# Antibody Fv mutations against the manganese transport regulator

Target, the manganese transport regulator: MKKSQSQEDYLKFIHEAGHGQYVSNKEIATGLNVAPPSVSEMITKLAQEGLVAYKPYSGAMLTPQGQKLAIELVRKHEIWEYFLEHKLGYTKTEVHELAELLEHATSTDLANRLAAYIQYPEG

Starting Fv, numbered sequentially along each chain: VH: QVQLVQSGAEVKKPGASVKVSCKAFGYGFTSAKYHWVRQAPGQGLEWVGWILGSRGFPNYAQKFQGRVTMTRDTSISTAYMELSRLRSDDTAVYYCARQSYLRPALEIWGQGTMVTVSS VL: DIQMTQSPSSVSASVGDRVTIACRASESVDNHLNWYQQRPGKAPQLLIYAASSLGSGVPSRFSGSGSGTDFTLTINSLQPEDFATYYCQQLGPSSSTFGGGTKLEIK

Modelled complex:
């Protein structure tokens, strides 16, 4: 099991689907293509770490700490997609998959340095 | 910066299906969810569902469950909505709209696609 | 499903007037309430998100307030471009509902 990457995938999905509201365990299981017992186990672990709040029948919601981590993963992904496409010339077909892998290996410091170096448009 | 451009108007018979496309121009197609909202002539807005750009994971309004399919193709930055078993009360303008991760709102809208269902 | 009731369904006003539009949810939606403007023949445009936050580029004469079930959009000092239809929207994790709309007309 890829503990760190798996935890990050849960946080990112709950953020993307829920935007600060509860996402059901069924939706999480379907969206991540994992078994329901695995979802329950991971939500318990993330709750123990203060990253989600769980409510029976409603599911999981990101805490402020969890949301901060999820938003940073999204930011890392966007920086990598921009670099791969606009600086290295990868196609749109290639960049999403590469960025999905790279985001999990990227520290905030690395992302900041990369964004500055490539003059990433922060929006 | 991001623009959404939808496919052209469609005329369909009852019982047919329609597939509407929504092409995103700009950056960040996979970093948003894409909603579909329809508006019958002279009527209000009705939410149909959304799809995540990153995972292709859809969520549909209960009213449309079983008749709607949402997909996307990241290689051409395009979201799709297909509605089957059309009936006359499906006549509407169908909008796609983008929700980024920064705001819980539909910030960017396509121009709309008129779908007319008539015998 | 959460029902969203908008009132009034239409309102006539003059340039410079202050207009208030109400939106009521059938159950609490906390602050997950957005407002949109739609001009004739155009797509909707975001005005207010999270009950009270201005959308990007939206003039400060627009404001939103409320939480839970009762929400208000206020337009101070109407301008000619403000004559349009306004919709509230609750945006939940697995569903969304729009209000019936309020048509703001010149008179």

All structures here are computed models, and all binding outcomes are predictions, not measurements.

## Round 1: heavy L102N + R103K, light L91I

Heavy Leu102 and Arg103 only graze target His19, while the light Leu91 backbone hydrogen-bonds to target Gln21. Together, the mutations leave predicted binding about as it is. Heavy Asn102 bonds to target His15 and meets Ile71 and Val74, but heavy Ser31 loses its bond to target Glu78, possibly offsetting this. The starting Fv remains the working design.

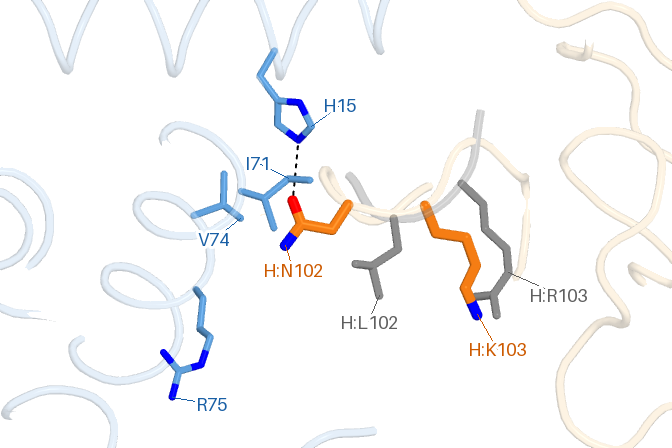
Heavy L102N + R103K, with old side chains gray, new ones orange, and target His15, Ile71, Val74 and Arg75 blue. Each close-up shows one of several predicted models, with close polar atoms joined by dashes; only those that persist from model to model count as bonds in the text.

## Round 2: heavy L106K

Heavy Leu106, in CDR-H3, has no lasting target contact. The lysine variant is predicted to bind far more tightly and becomes the working design. Lys106 hydrogen-bonds to the backbone of target Gly123, heavy Leu52 gains target Ala17, and heavy Leu102 gains target Val74 and Arg75. The long, amine-tipped side chain may anchor the loop.

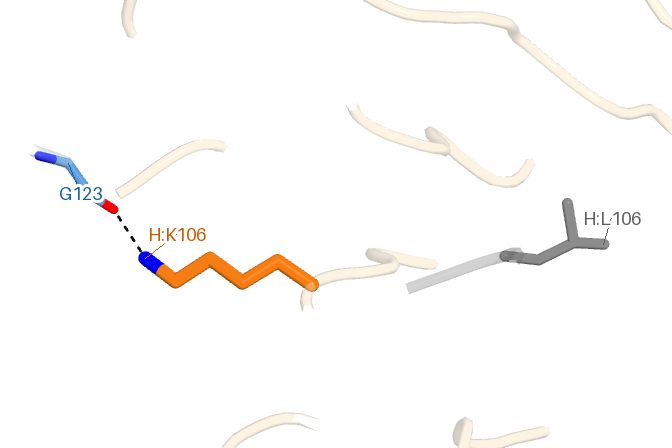
Heavy L106K near target Gly123, with the old binder laid onto the new pose.

## Round 3: light G92S

Light Gly92 brushes target Gln21. Modelled against the target, the variant shows essentially no change in affinity and is not kept. Serine remains just as peripheral, apparently finding no partner for its hydroxyl.

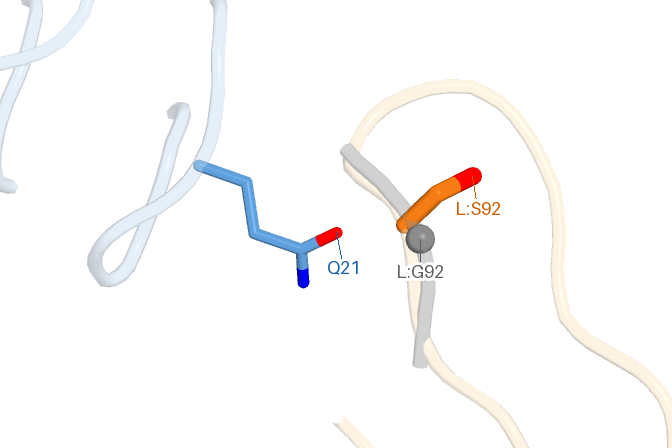
Light G92S beside target Gln21.

## Round 4: heavy F57H + K106H, light P93Y

Heavy Phe57 lies against target Phe13, Thr30 and Gly31, heavy Lys106 bonds to target Gly123, and light Pro93 rests on target Gln21. The mutations greatly weaken predicted binding and are dropped. No reliable pose emerges, so contacts cannot explain the loss.

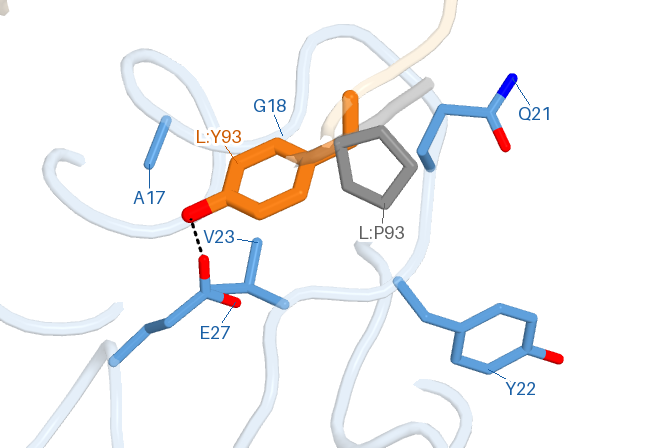
Light P93Y with target Ala17, Gly18, Gln21, Tyr22, Val23 and Glu27.

## Round 5: heavy L102D + R103T, light L91D

Heavy Leu102 covers target Ile71, Val74, Arg75 and Glu78. Heavy Arg103 salt-bridges target Glu78 and bonds to the Glu122 backbone, while light Leu91 contacts target His19 and Gln21. The variant is expected to bind far less tightly than the working design. Heavy Asp102 bonds to target His15, but heavy Thr103 makes no steady contact. Removing a positive charge and adding a negative one near target glutamates may be costly, though no mutation is isolated.

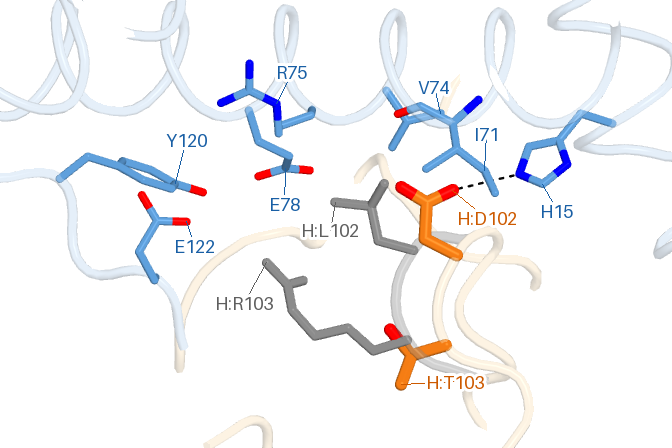
Heavy L102D + R103T with target residues including His15, Val74, Glu78 and Glu122.

## Round 6: heavy L52F

Heavy Leu52, in CDR-H2, sits against target Phe13, Glu16 and Ala17. The computed result is a large loss in affinity, so leucine stays. Phenylalanine touches the same residues, but heavy Trp50 loses target Ala17 and light Pro93 loses target Gln21. Although hydrogen bonds appear elsewhere, the bulkier ring may disturb the surrounding fit.

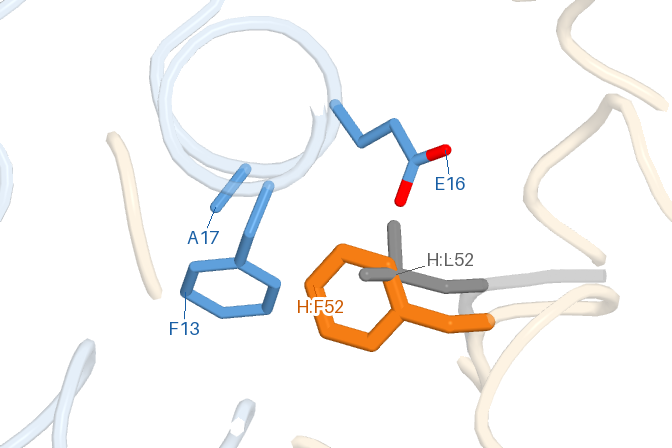
Heavy L52F with target Phe13, Glu16 and Ala17.

## Round 7: heavy K33S + R55T + L102V

Heavy Lys33 bonds to the backbone of target Glu16 and Ala17, heavy Arg55 leans on target Phe13, and heavy Leu102 covers the target helix around Val74. These mutations sharply weaken predicted binding and are discarded. Heavy Ser33 and Thr55 hardly reach the target, heavy Val102 keeps only target Val74, and heavy Lys106 loses its bond. The combined loss of reach is a plausible cause.

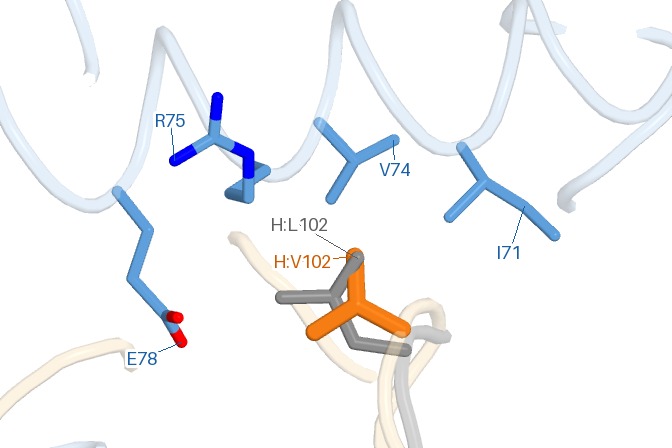
Heavy L102V with target Ile71, Val74, Arg75 and Glu78.

## Round 8: heavy K106Y

Heavy Lys106 bonds to the target Gly123 backbone. Taken alone, K106Y is predicted to bind far less tightly than the working design. Tyrosine finds no stable contact, and the packing gained in round 2 disappears, supporting the idea of lysine as an anchor.

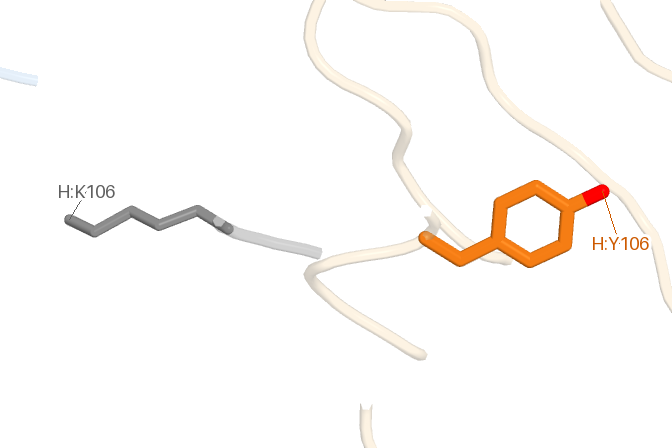
Heavy K106Y, with the old binder laid onto the new pose and no target residue close enough to draw.

## Round 9: heavy L52T + F57L, light L91I

Heavy Leu52 and Phe57 share target Phe13, and light Leu91 contacts target His19 and Gln21. The variant shows a large loss in modelled affinity and is set aside. Its pose is too uncertain to read, though shrinking two hydrophobic partners of target Phe13 could contribute.

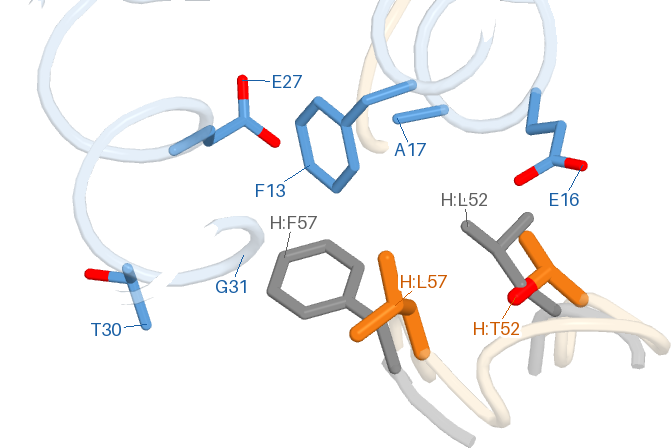
Heavy L52T + F57L with target Phe13, Glu16, Ala17, Glu27, Thr30 and Gly31.

## Round 10: heavy Q99I + Y101F + L102S

Heavy Gln99 bonds to target His19. Heavy Tyr101 contacts target His15, Glu16 and Val74, and heavy Leu102 lies along the target's Val74 helix. Predicted binding stays about level, and the working design is unchanged. Heavy Phe101 preserves the tyrosine's contacts, suggesting a dispensable hydroxyl. Heavy Ser102 gains a hydrogen bond to target Glu78, perhaps balancing the one lost at heavy Ile99.

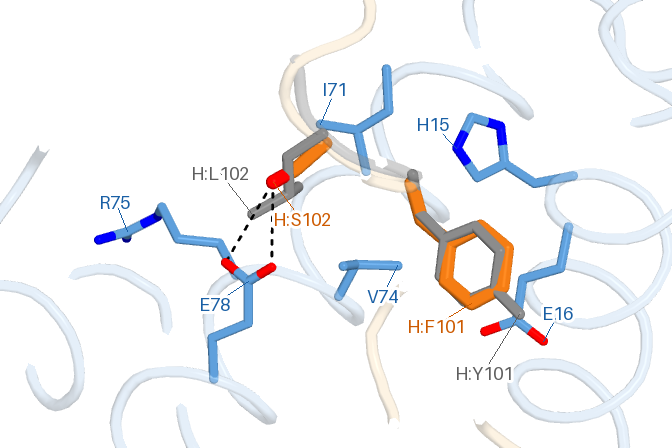
Heavy Y101F + L102S with target residues including His15, Glu16, Val74 and Glu78.

## Round 11: heavy Y101L + L102S, light S94N

Heavy Tyr101 bonds through its backbone to target His15 and shares target Val74 with heavy Leu102. Light Ser94 skims target Glu27. This variant is expected to bind more tightly, and all three mutations carry forward. Heavy Leu101 adds packing against target His15, heavy Ser102 bonds to target Glu78 while touching Val74, and light Asn94 stays marginal. Unlike round 10, heavy Gln99 is retained, which may help, but no single mutation can take the credit.

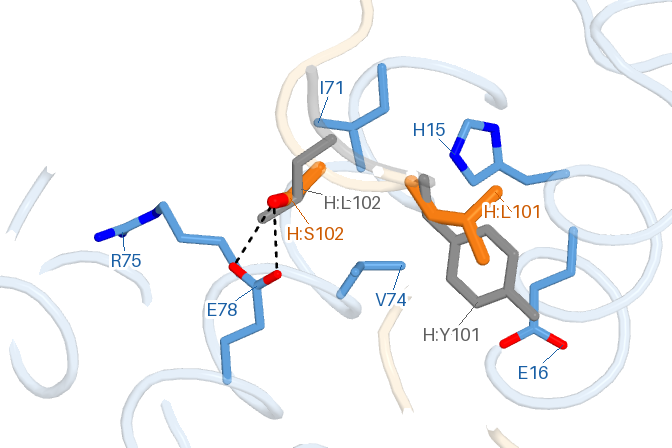
Heavy Y101L + L102S with target residues including His15, Glu16, Val74 and Glu78.

## Round 12: heavy F57N

Heavy Phe57 spans target Phe13, Thr30 and Gly31. The prediction is a loss in affinity, so phenylalanine stays. Asparagine holds none of these contacts, and heavy Ser54 loses its backbone bond to target His96. A small polar side chain probably cannot cover this patch.

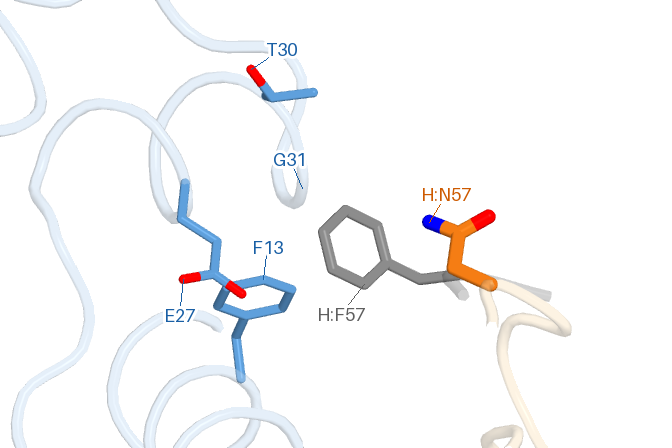
Heavy F57N with target Phe13, Glu27, Thr30 and Gly31.

## Round 13: heavy R55N + L101Y + K106L

Heavy Arg55 touches target Phe13 and salt-bridges Glu16, heavy Leu101 meets target His15, Glu16 and Val74, and heavy Lys106 holds target Gly123. The mutations greatly weaken predicted binding and are not kept. There is no trustworthy pose, but the result is consistent with the preference for lysine in rounds 2 and 8.

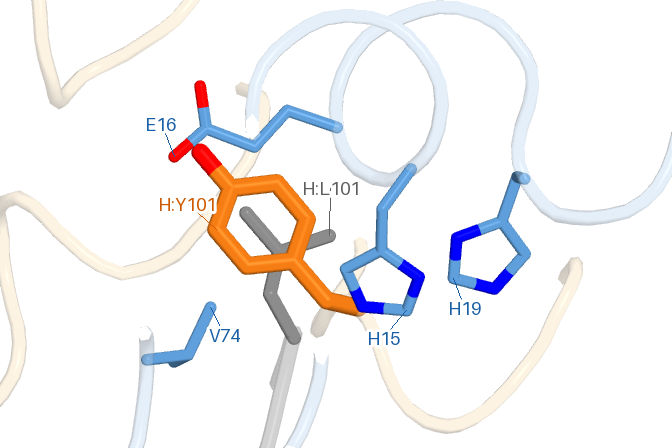
Heavy L101Y with target His15, Glu16, His19 and Val74.

## Round 14: light G92S

Light Gly92 now grazes target His19 and Gln21. Taken alone, G92S is predicted to bind less tightly than the working design. Serine adds no contact, and light Leu91 loses its packing against target His19. The same mutation is neutral in round 3, so its effect seems to depend on its surroundings.

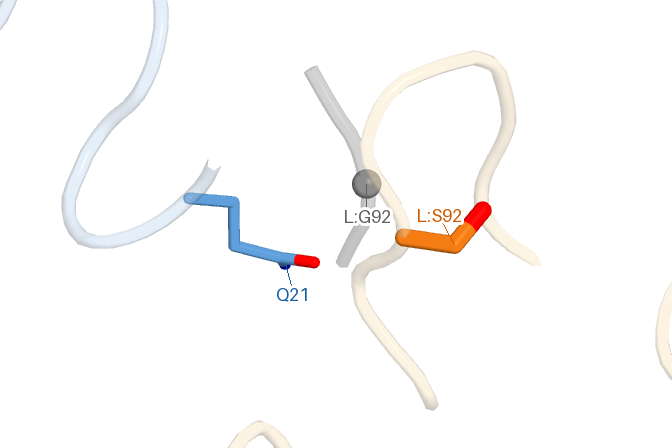
Light G92S beside target Gln21.

## Round 15: light L91D + G92S

Light Leu91 rests on target His19 and bonds through its backbone to target Gln21, while light Gly92 skims both. The pair gives a gain in computed affinity and is adopted. The light Asp91 backbone bonds to target His19 instead, and light Ser92 remains peripheral. Comparison with round 14 credits L91D, at least alongside serine, perhaps through a reseating of CDR-L3.

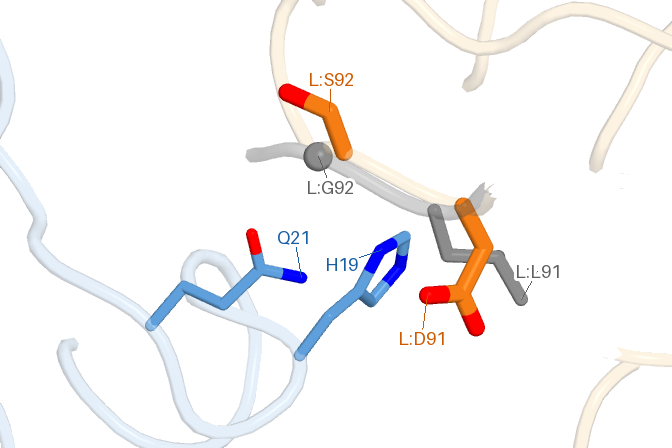
Light L91D + G92S with target His19 and Gln21.

## Heavy Y101L + L102S + L106K, light L91D + G92S + S94N

The best design overall comes from round 15. Its interface is confidently modelled, and it is predicted to bind far better than the start.

Final Fv: VH: QVQLVQSGAEVKKPGASVKVSCKAFGYGFTSAKYHWVRQAPGQGLEWVGWILGSRGFPNYAQKFQGRVTMTRDTSISTAYMELSRLRSDDTAVYYCARQSLSRPAKEIWGQGTMVTVSS VL: DIQMTQSPSSVSASVGDRVTIACRASESVDNHLNWYQQRPGKAPQLLIYAASSLGSGVPSRFSGSGSGTDFTLTINSLQPEDFATYYCQQDSPNSSTFGGGTKLEIK

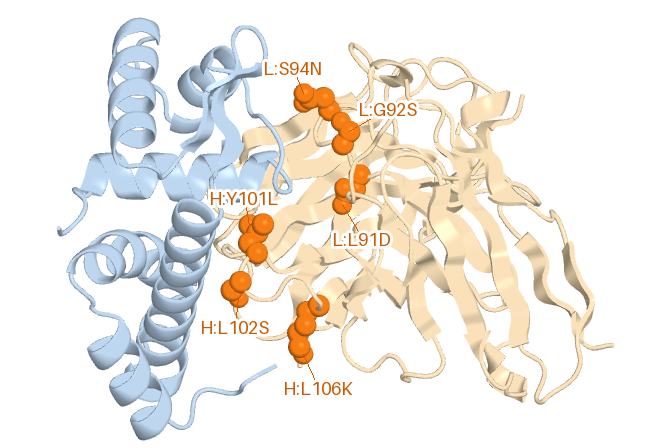
The final complex, with the target pale blue, the binder pale orange and mutated side chains as orange spheres.

The predictions favor lysine at heavy 106, which reaches the target Gly123 backbone where leucine and tyrosine do not. Around target Phe13, they favor leucine at heavy 52 and a phenyl ring at heavy 57. Evidence from combined mutations supports long, basic side chains at heavy 33 and 55 near target Glu16, and leucine and serine at heavy 101 and 102 facing target Val74 and Glu78. Near target His19, light Ser92 is favored only together with light Asp91. Heavy Tyr27 and Thr30 also carry contacts, notably to target Tyr82 and His96 respectively, but are never varied.

The predictions argue against replacing heavy Lys106, adding bulk at heavy 52, making heavy 57 small and polar and, less certainly, making heavy 102 and 103 more negative beside target Glu78.